The binder covered a mostly helical surface of the serine/threonine-protein kinase BtrW from an unclassified Acidobacteriota bacterium. Leucines and charged side chains lay side by side on this face, next to a long, proline-rich loop.

The target sequence: MTPGDFTCEIDHPTLAAVAEAARLLERWALATGIRFEQRRELLLVFDELATNVAKHATGATRLAIRARRSAPASTEIELEDDGVAYDPFARPEPDTTLPLALREPGGLGIQIVRRLAARVEYRYVDGRNRTGVVLGR

The starting design, a 90-residue minibinder: SEEEPRAFLHIDEGGSYSIEFEGGEVSEEDRRLFEVFLRELPRFLREYPEFREALRAYLKRAAREIGGDFEEMKRLALRVLAAMSLYRRQ

Predicted structure:
């Protein structure tokens, strides 16, 4: 059995629902044949993006997740929510001379996403935030 | 409970790191993640001893806040592994 693209929708995203979606994503990534290192990166990216929705997308009633293996070494993931507009990639990095994990717990995850990703994208279209990341080359 | 494992990060005074599991089964995928984490952490600190104090303090604080929550410990391992890898590349 070869799974197709990953899709998951969460009504009223809670931390528990995000954790469940993360487990589903992990199973899909394994079944799809994505390599272990990239599966770790994918889970980290998902967690950071989904957490940003929970923190900043005030009024969000739904979170949709899509992922696909776009090439043997490349994986794409996109999150979409109906909350207020919020671009997680808009803030510049103030200082990159320190390891990101050493600054403050939980405070640097989006910067890790930017540096792991081959490409990041954000759009606000038709009242929806769409946030995408491409991993691998 | 038997459905959810717990994971505790232990940091001894000599600077050794270990993870203790309690409760339910830990998947092969998660075991592999934690094995890589425990292998790469001391290697990184030997290569970059200037970060030893700061990373130890960060991990002690994170471990205290996480307690035994398995998913949070998994997130910590993922985040720290990525940060170490990115630093080596730069």
């Amino acid at each position: 059995m070869t799974p197709g693209d990953f899709t998951c929708e969460i009504d009223h995203p809670t931390l528990a629902a995000v954790a469940e979606a993360a487990r589903l994503l992990e199973r899909w990534a394994l079944a799809t044949g994505i390599r272990f290192e990239q599966r770790r990166e994918l889970l980290l990216v998902f967690d950071e993006l989904a957490t940003n929705v929970a923190k900043h997308a005030t009024g969000a009633t739904r979170l949709a997740i899509r992922a696909r293996r776009s090439a043997p070494a490349s994986t794409e993931i996109e999150l979409e929510d109906d909350g207020v507009a919020y671009d997680p990639f808009a803030r510049p990095e103030p200082d990159t001379t320190l390891p990101l994990a050493l600054r403050e717990p939980g405070g640097l995850g989006i910067q890790i996403v930017r540096r792991l990703a081959a490409r990041v994208e954000y759009r606000y279209v038709d009242g929806r935030n769409r946030t995408g990341v491409v991993l691998g080359r | 409970s038997e459905e959810e494992p717990r994971a505790f990060l232990h940091i001894d005074e000599g600077g050794s790191y270990s993870i203790e599991f309690e409760g339910g089964e830990v998947s092969e995928e998660d075991r592999r993640l934690f094995e890589v984490f425990l292998r790469e952490l001391p290697r990184f600190l030997r290569e970059y001893p200037e970060f030893r104090e700061a990373l130890r303090a960060y991990l002690k604080r994170a471990a205290r806040e996480i307690g035994g929550d398995f998913e949070e410990m998994k997130r910590l391992a993922l985040r720290v592994l990525a940060a170490m890898s990115l630093y080596r590349r730069q």

All structures and binding effects described here came from computation, and none was measured. Every mutation was made in the binder, and each mutant was compared with the current lead, initially the starting design.

The first mutant carried L33F, in the binder's first helix, where Leu33 rested against the target's Arg40. Here is what L33F did in the model: it lowered affinity sharply. Phe33 still met Arg40, and new contacts formed elsewhere, though binder Leu86 lost touch with target Leu116. The larger, stiffer ring may have shifted how the binder sat, but the contacts did not explain so large a loss.

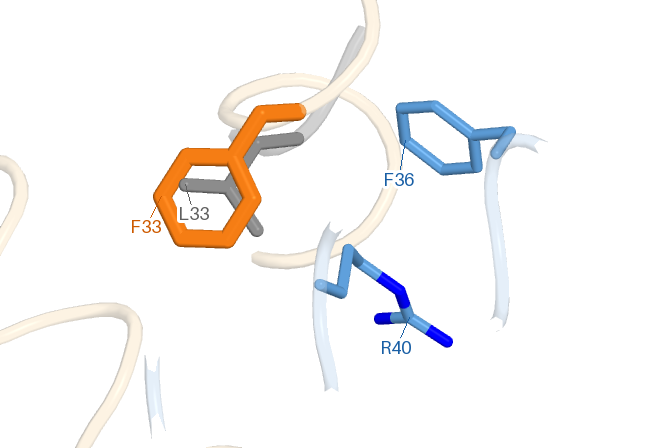
L33F near target Phe36 and Arg40, with the old side chain in gray, the new one in orange and target residues in blue. Each close-up shows one of several predicted models, with close polar atoms joined by dashes; the discussion ignores those that don't recur across predictions.

Next came G14D, R32E, R75Q and R79V together. Gly14 lay in a loop with no lasting target contact, and Arg32 leaned on the target's Phe36, near the like-charged Arg39. In the third helix, Arg75 and Arg79 formed salt bridges with target Asp47 and Glu48, respectively. When these mutations entered the current lead, predicted binding declined steeply. Asp14 made no lasting contact, Glu32 stayed on Phe36, Gln75 touched Asp47, and Val79 met target Leu108. Leaving the acidic pair without its salt bridges was a plausible cost, though no single mutation could be blamed.

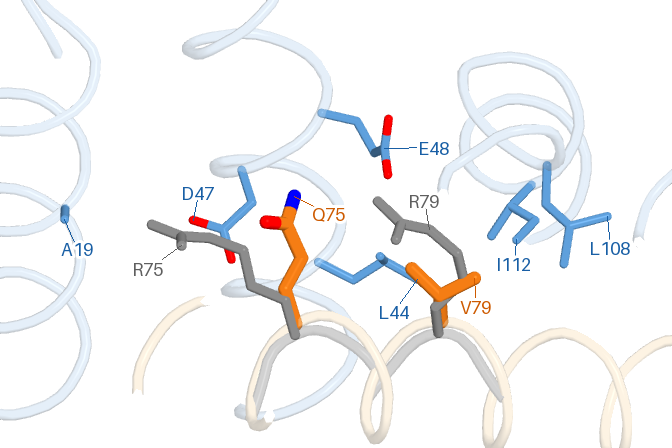
R79V and R75Q with target Leu44, Asp47, Glu48, Leu108 and Ile112.

K74Y replaced a third-helix lysine that formed a salt bridge with the target's Glu26. Modeling suggested that, upon this mutation, the binder lost affinity. Tyr74 only grazed Glu26 and target Leu43, so a charge pair had apparently been traded for a ring that found little to rest on.

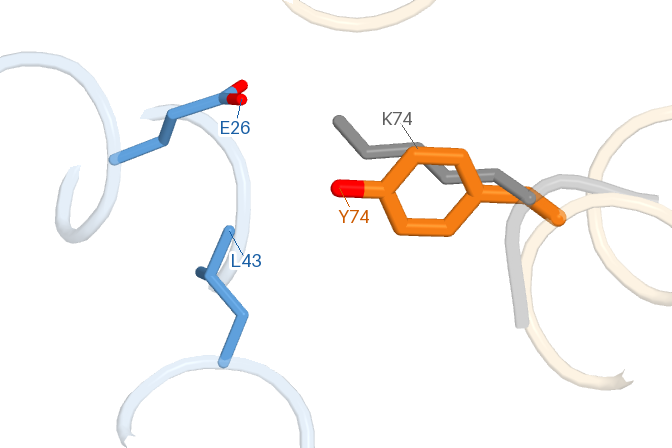
K74Y beside target Glu26 and Leu43.

L86D altered the far end of that helix, where Leu86 nestled against the target's Ile112, Arg115 and Leu116. The mutation appeared to impair modeled binding. Asp86 formed a salt bridge with Arg115 but reached neither hydrophobic residue. Binder Ala82 picked up both, yet this and the new charge pair seemingly could not replace the leucine's nonpolar surface.

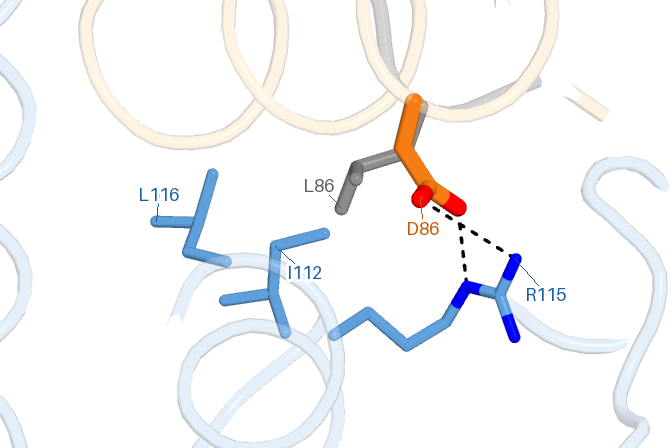
L86D with target Ile112, Arg115 and Leu116.

L86Q put a neutral, polar side chain in place of the same leucine on the same patch. Its predicted effect was to lower affinity. Gln86 kept contact with target Arg115 and Leu116 but lost Ile112. Since both a charged and a neutral polar residue had fallen short, the position probably needed hydrophobic bulk.

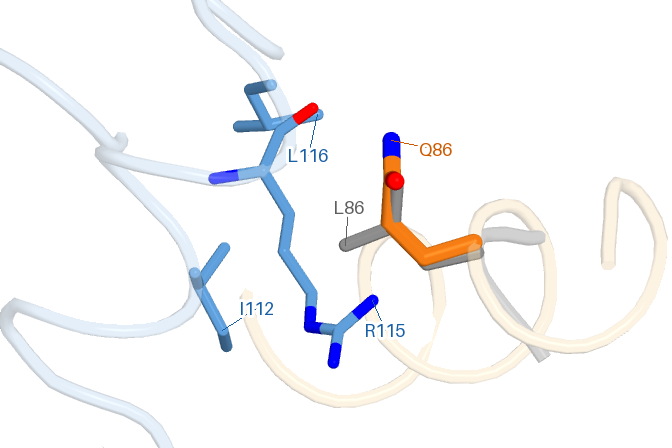
L86Q with target Ile112, Arg115 and Leu116.

The following mutant combined F51Y, L55M, L78V and R79V. In the second helix, Phe51 and Leu55 lay against the target loop at Pro99 and Leu102, respectively, while Leu78 touched target Arg40 and Arg79 paired with Glu48. With these mutations in the current lead, computed binding fell heavily. Tyr51 and Met55 kept the old partners, and Val78 touched Arg40 and Leu44. Val79, however, merely brushed Leu44 and Ile112, and binder Lys74 lost its bridge to Glu26. The missing charge pairs may have mattered, as may placing two valines, which are poor helix formers, side by side.

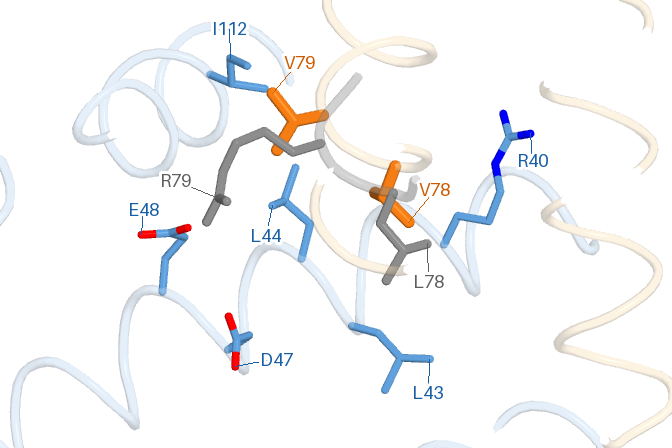
R79V and L78V with target Arg40, Leu43, Leu44, Asp47, Glu48 and Ile112.

R32K exchanged one positive residue for another in the first helix, where Arg32 lay on the target's Phe36 near Arg39. Modeling suggested that the binder retained about the same affinity. Lys32 had the same neighbors, so a long, flexible, positive side chain seemed sufficient. The mutation was not carried forward.

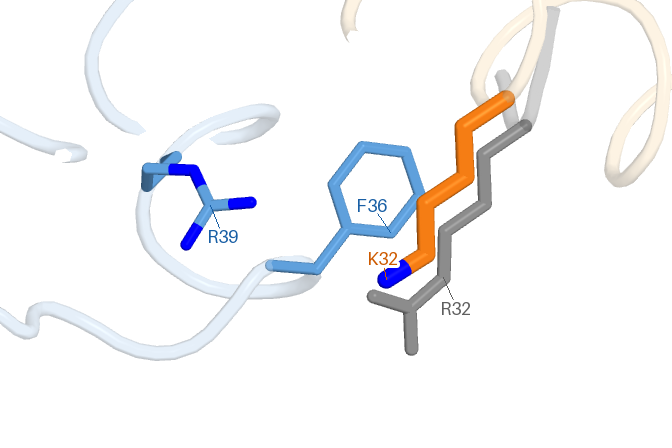
R32K beside target Phe36 and Arg39.

A83E lengthened a small third-helix residue that touched Ala101 in the target loop. It appeared to improve predicted binding. Glu83 lay against target Ile112, and neighboring binder Ala82 gained contact with Ile112 and Leu116. The longer side chain may have filled space that alanine could not, while bringing a negative charge toward target Arg115. This mutant became the current lead.

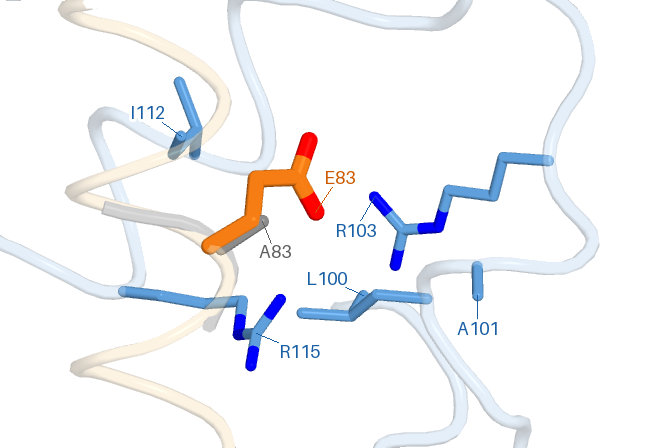
A83E among target Leu100, Ala101, Arg103, Ile112 and Arg115.

R32E, F51Y, R75F and E83Y were then tried together. Arg32 had rested on target Phe36, Phe51 on Pro99 and Glu83 on Ile112, while Arg75 paired with Asp47. Here is what the set did to modeled affinity: it lowered it greatly. Glu32 kept Phe36, Tyr51 touched Leu98 and Pro99, and Phe75 lay on Leu43 and Asp47. Tyr83 reached Leu98, Ala101 and Leu108 and hydrogen-bonded to the backbone of Thr97. Binder Arg79 took over the bridge to Asp47, while binder Leu81 lost Arg40. The culprit was unclear, but added contacts evidently did not guarantee a better design.

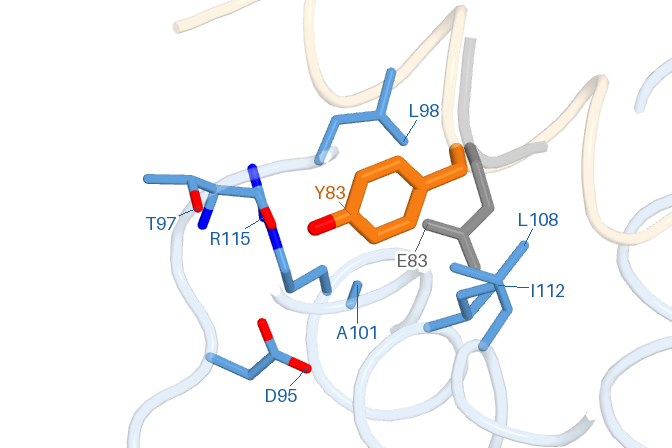
E83Y with target Thr97, Leu98, Ala101, Leu108, Ile112 and Arg115.

Another mutant carried E29Y, E71I, R79V and E83D. Glu29, in the first helix, touched the target's Glu26 and Phe36 and formed a salt bridge with Arg39. Glu71 paired with target Arg23, Arg79 paired with Glu48, and Glu83 touched Ile112. When these mutations were introduced, predicted binding declined. Tyr29 spread over Glu26, Phe36, Arg40 and Leu43, Ile71 found no lasting partner, and Val79 met Ile112. Asp83 lay by Pro99 and hydrogen-bonded to the backbone of Leu100 and Ala101. The salt bridges from binder positions 29, 71, 74 and 79 were gone, which probably outweighed these gains.

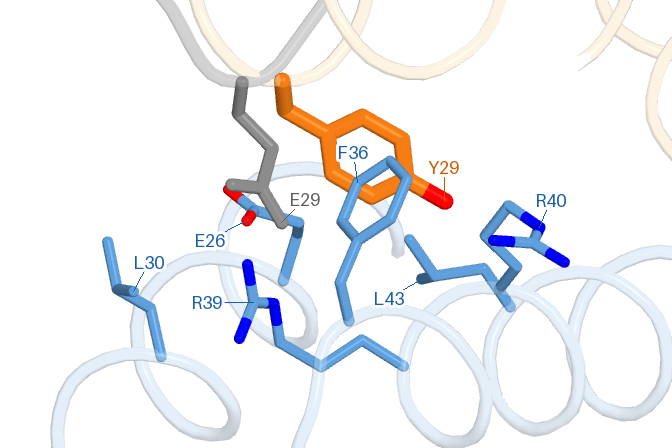
E29Y with target Glu26, Phe36, Arg39, Arg40 and Leu43.

R79K changed only the arginine that paired with the target's Glu48. Modeling suggested that affinity stayed essentially level. Lys79 preserved the salt bridge and also lay against target Leu44. Given that every Val79 mutant had fared worse, albeit with other mutations present, the positive charge seemed more important than which residue supplied it. The current lead was unchanged.

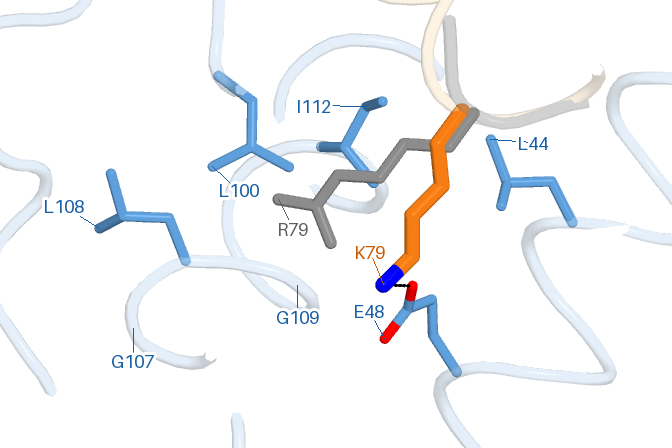
R79K with target Leu44, Glu48 and Ile112.

E71R, R75Q, L78R and R79K reworked one face of the third helix. Glu71 had paired with target Arg23, Arg75 with Asp47 and Arg79 with Glu48, while Leu78 touched Arg40 and Leu44. Together they appeared to improve computed binding. Arg71 now bridged to Asp47, and Gln75 hydrogen-bonded to Glu48 and the backbone of Leu44. Arg78 lay along Leu43 and Leu44, and Lys79 held Glu48 while touching Leu44 and Ile112. Elsewhere, binder Glu83 gained a hydrogen bond to the backbone of target Leu100, and binder Lys74 let go of Glu26.

R75Q had earlier been part of a much poorer mutant, but here both target acids kept positive partners, which may have made glutamine useful. No single mutation could take the credit, and all four were carried forward in the new current lead.

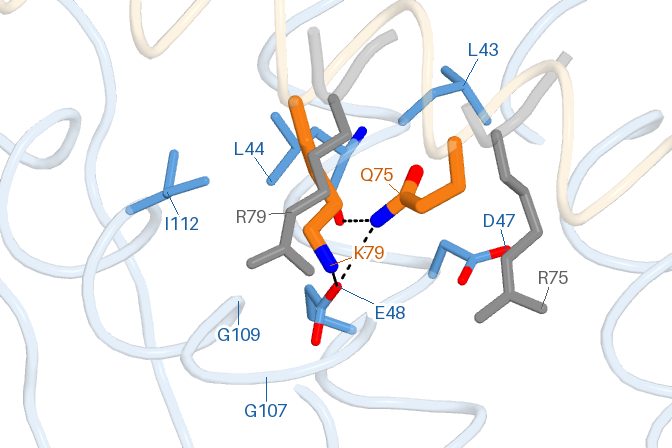
R79K and R75Q with target Leu43, Leu44, Asp47, Glu48 and Ile112.

R32W, R61M, E83V and L86T followed. Arg32 lay on target Phe36, and Arg61, in the second helix, touched Pro105 and hydrogen-bonded to the backbone of Arg103. Glu83 by now held both the Leu100 backbone and a salt bridge to Arg115, while Leu86 covered Arg115 and Leu116. The predicted result was a large drop in affinity. Trp32 stayed on Phe36, Met61 lost steady contact, Val83 turned to Leu98, Leu108 and Ile112, and Thr86 kept only Arg115. Weaker anchoring to the loop and the loss of Leu116 could both have contributed.

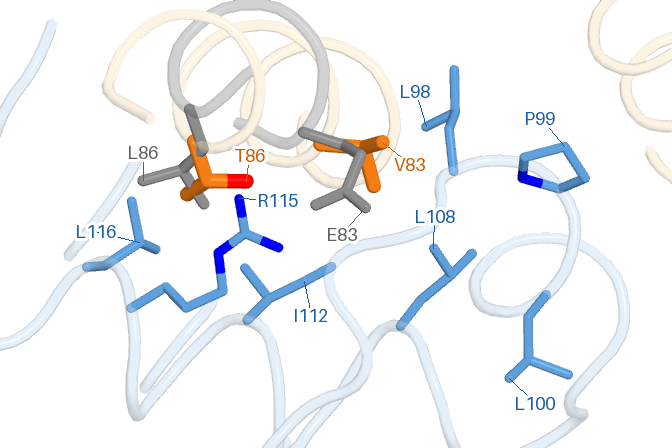
E83V and L86T with target Leu98, Leu100, Leu108, Ile112, Arg115 and Leu116.

The next mutant joined E29A, R32D, L33I and R61Y. The first three replaced residues that together engaged the target's Glu26, Phe36, Arg39 and Arg40, and the fourth replaced the arginine holding the loop at Arg103 and Pro105. On their introduction, predicted binding deteriorated badly. The model could not place this binder reliably, so no new contacts could be read. Disturbing two separate parts of the interface at once may have been too much.

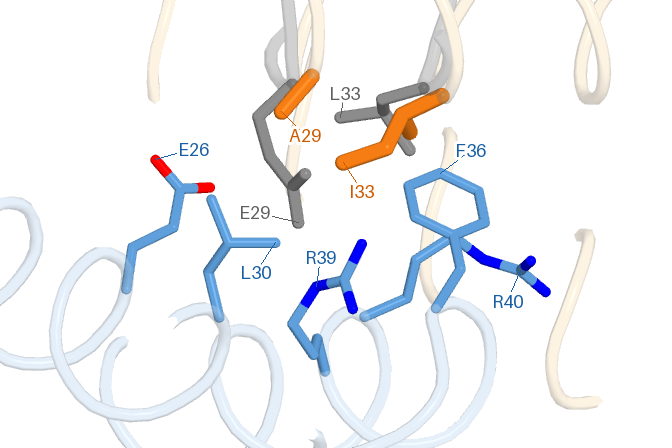
E29A and L33I, overlaid on the earlier design's pose, near target Glu26, Phe36, Arg39 and Arg40.

L55K, Q75M, A82D and Y87N were also combined. Leu55 only skimmed target Ala101, as Tyr87 did Arg115, whereas Gln75 hydrogen-bonded to Leu44 and Glu48, and Ala82 sat against Leu116. Modeling suggested that the binder lost a great deal of affinity. Again no trustworthy binding arrangement emerged. Methionine could not have reproduced the glutamine's hydrogen bonds, and aspartate would have put a charge beside a leucine, but these explanations remained conjecture.

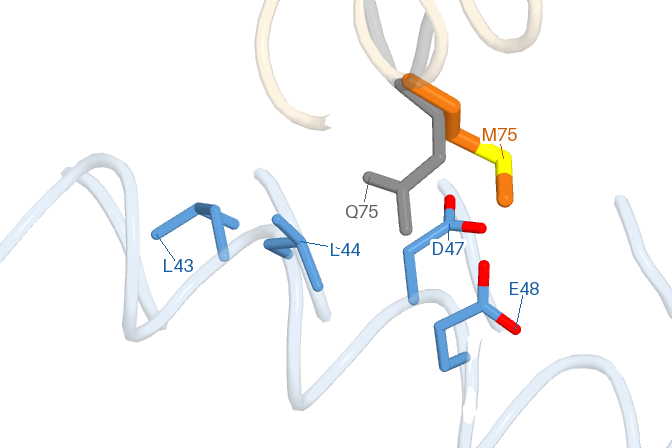
Q75M, overlaid on the earlier design's pose, with target Leu43, Leu44, Asp47 and Glu48.

Y58F removed the hydroxyl from a second-helix tyrosine that lay against the target's Ala101 and Pro105. It appeared to have little effect on predicted binding. Phe58 kept both contacts, suggesting that the ring did the work. Binder Glu83 lost its hydrogen bond to target Leu100 without evident cost. The current lead kept its tyrosine.

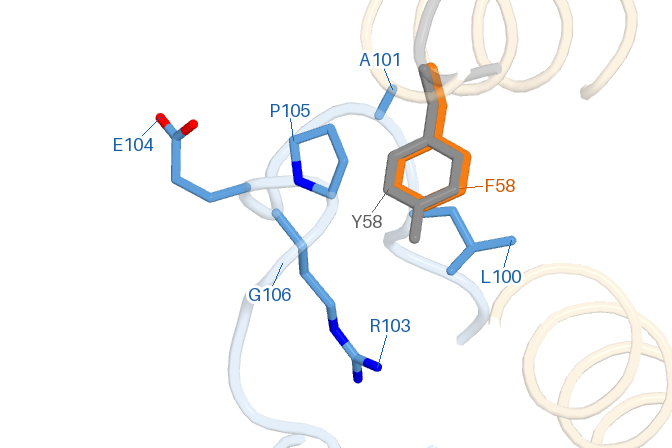
Y58F against the target loop around Ala101 and Pro105.

R32W was then tested alone, replacing the arginine that lay on the target's Phe36 near Arg39. Here is what it did to computed affinity: it lowered it drastically. Trp32 still touched Phe36, and the like-charge pairing was gone, so the contacts offered no explanation. Lysine had been tolerated, whereas every mutant with glutamate, aspartate or tryptophan here had fared far worse, which hinted at a need for a flexible, positive side chain.

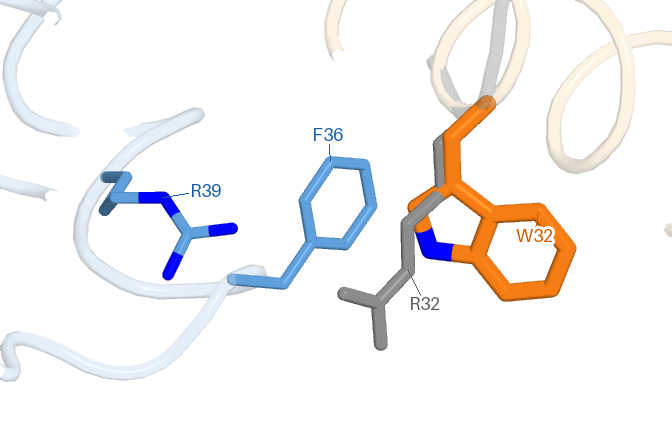
R32W beside target Phe36 and Arg39.

The best design overall therefore carried A83E together with E71R, R75Q, L78R and R79K. It was predicted to bind far better than the starting design, and its interface was modeled with confidence.

Its sequence: SEEEPRAFLHIDEGGSYSIEFEGGEVSEEDRRLFEVFLRELPRFLREYPEFREALRAYLKRAAREIGGDFREMKQLARKVLAEMSLYRRQ

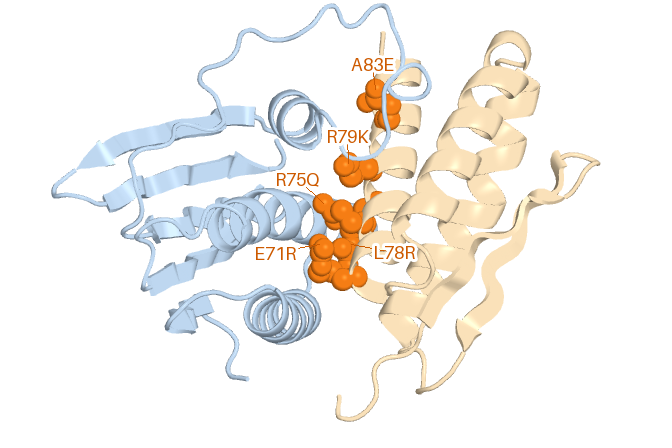
The whole final complex, with the target in pale blue, the binder in pale orange and the side chains that differ from the start as orange spheres.

For this target, the predictions favored an interface built around the binder's third helix. The target's Asp47 and Glu48 were best served by positive residues at binder positions 71 and 79 with a hydrogen-bonding glutamine at 75, alongside Arg78 lying across target Leu43 and Leu44, although these gained only as a set. Near target Ile112, Arg115 and Leu116, the models preferred glutamate at binder position 83 and hydrophobic leucine at 86. Along the target loop, the best design kept Phe51, Arg61 and an aromatic ring at 58, where tyrosine and phenylalanine served about equally. In the first helix it kept Glu29 paired with target Arg39, and the predictions favored arginine or lysine at 32 and leucine at 33.

The models argued against bulky aromatics at binder positions 32 and 33, tyrosine in place of Lys74, and polar residues at 86. With less certainty, because the evidence came from combined mutations, they also disfavored acids at 32, valine at 79, and giving up salt bridges for nonpolar contacts.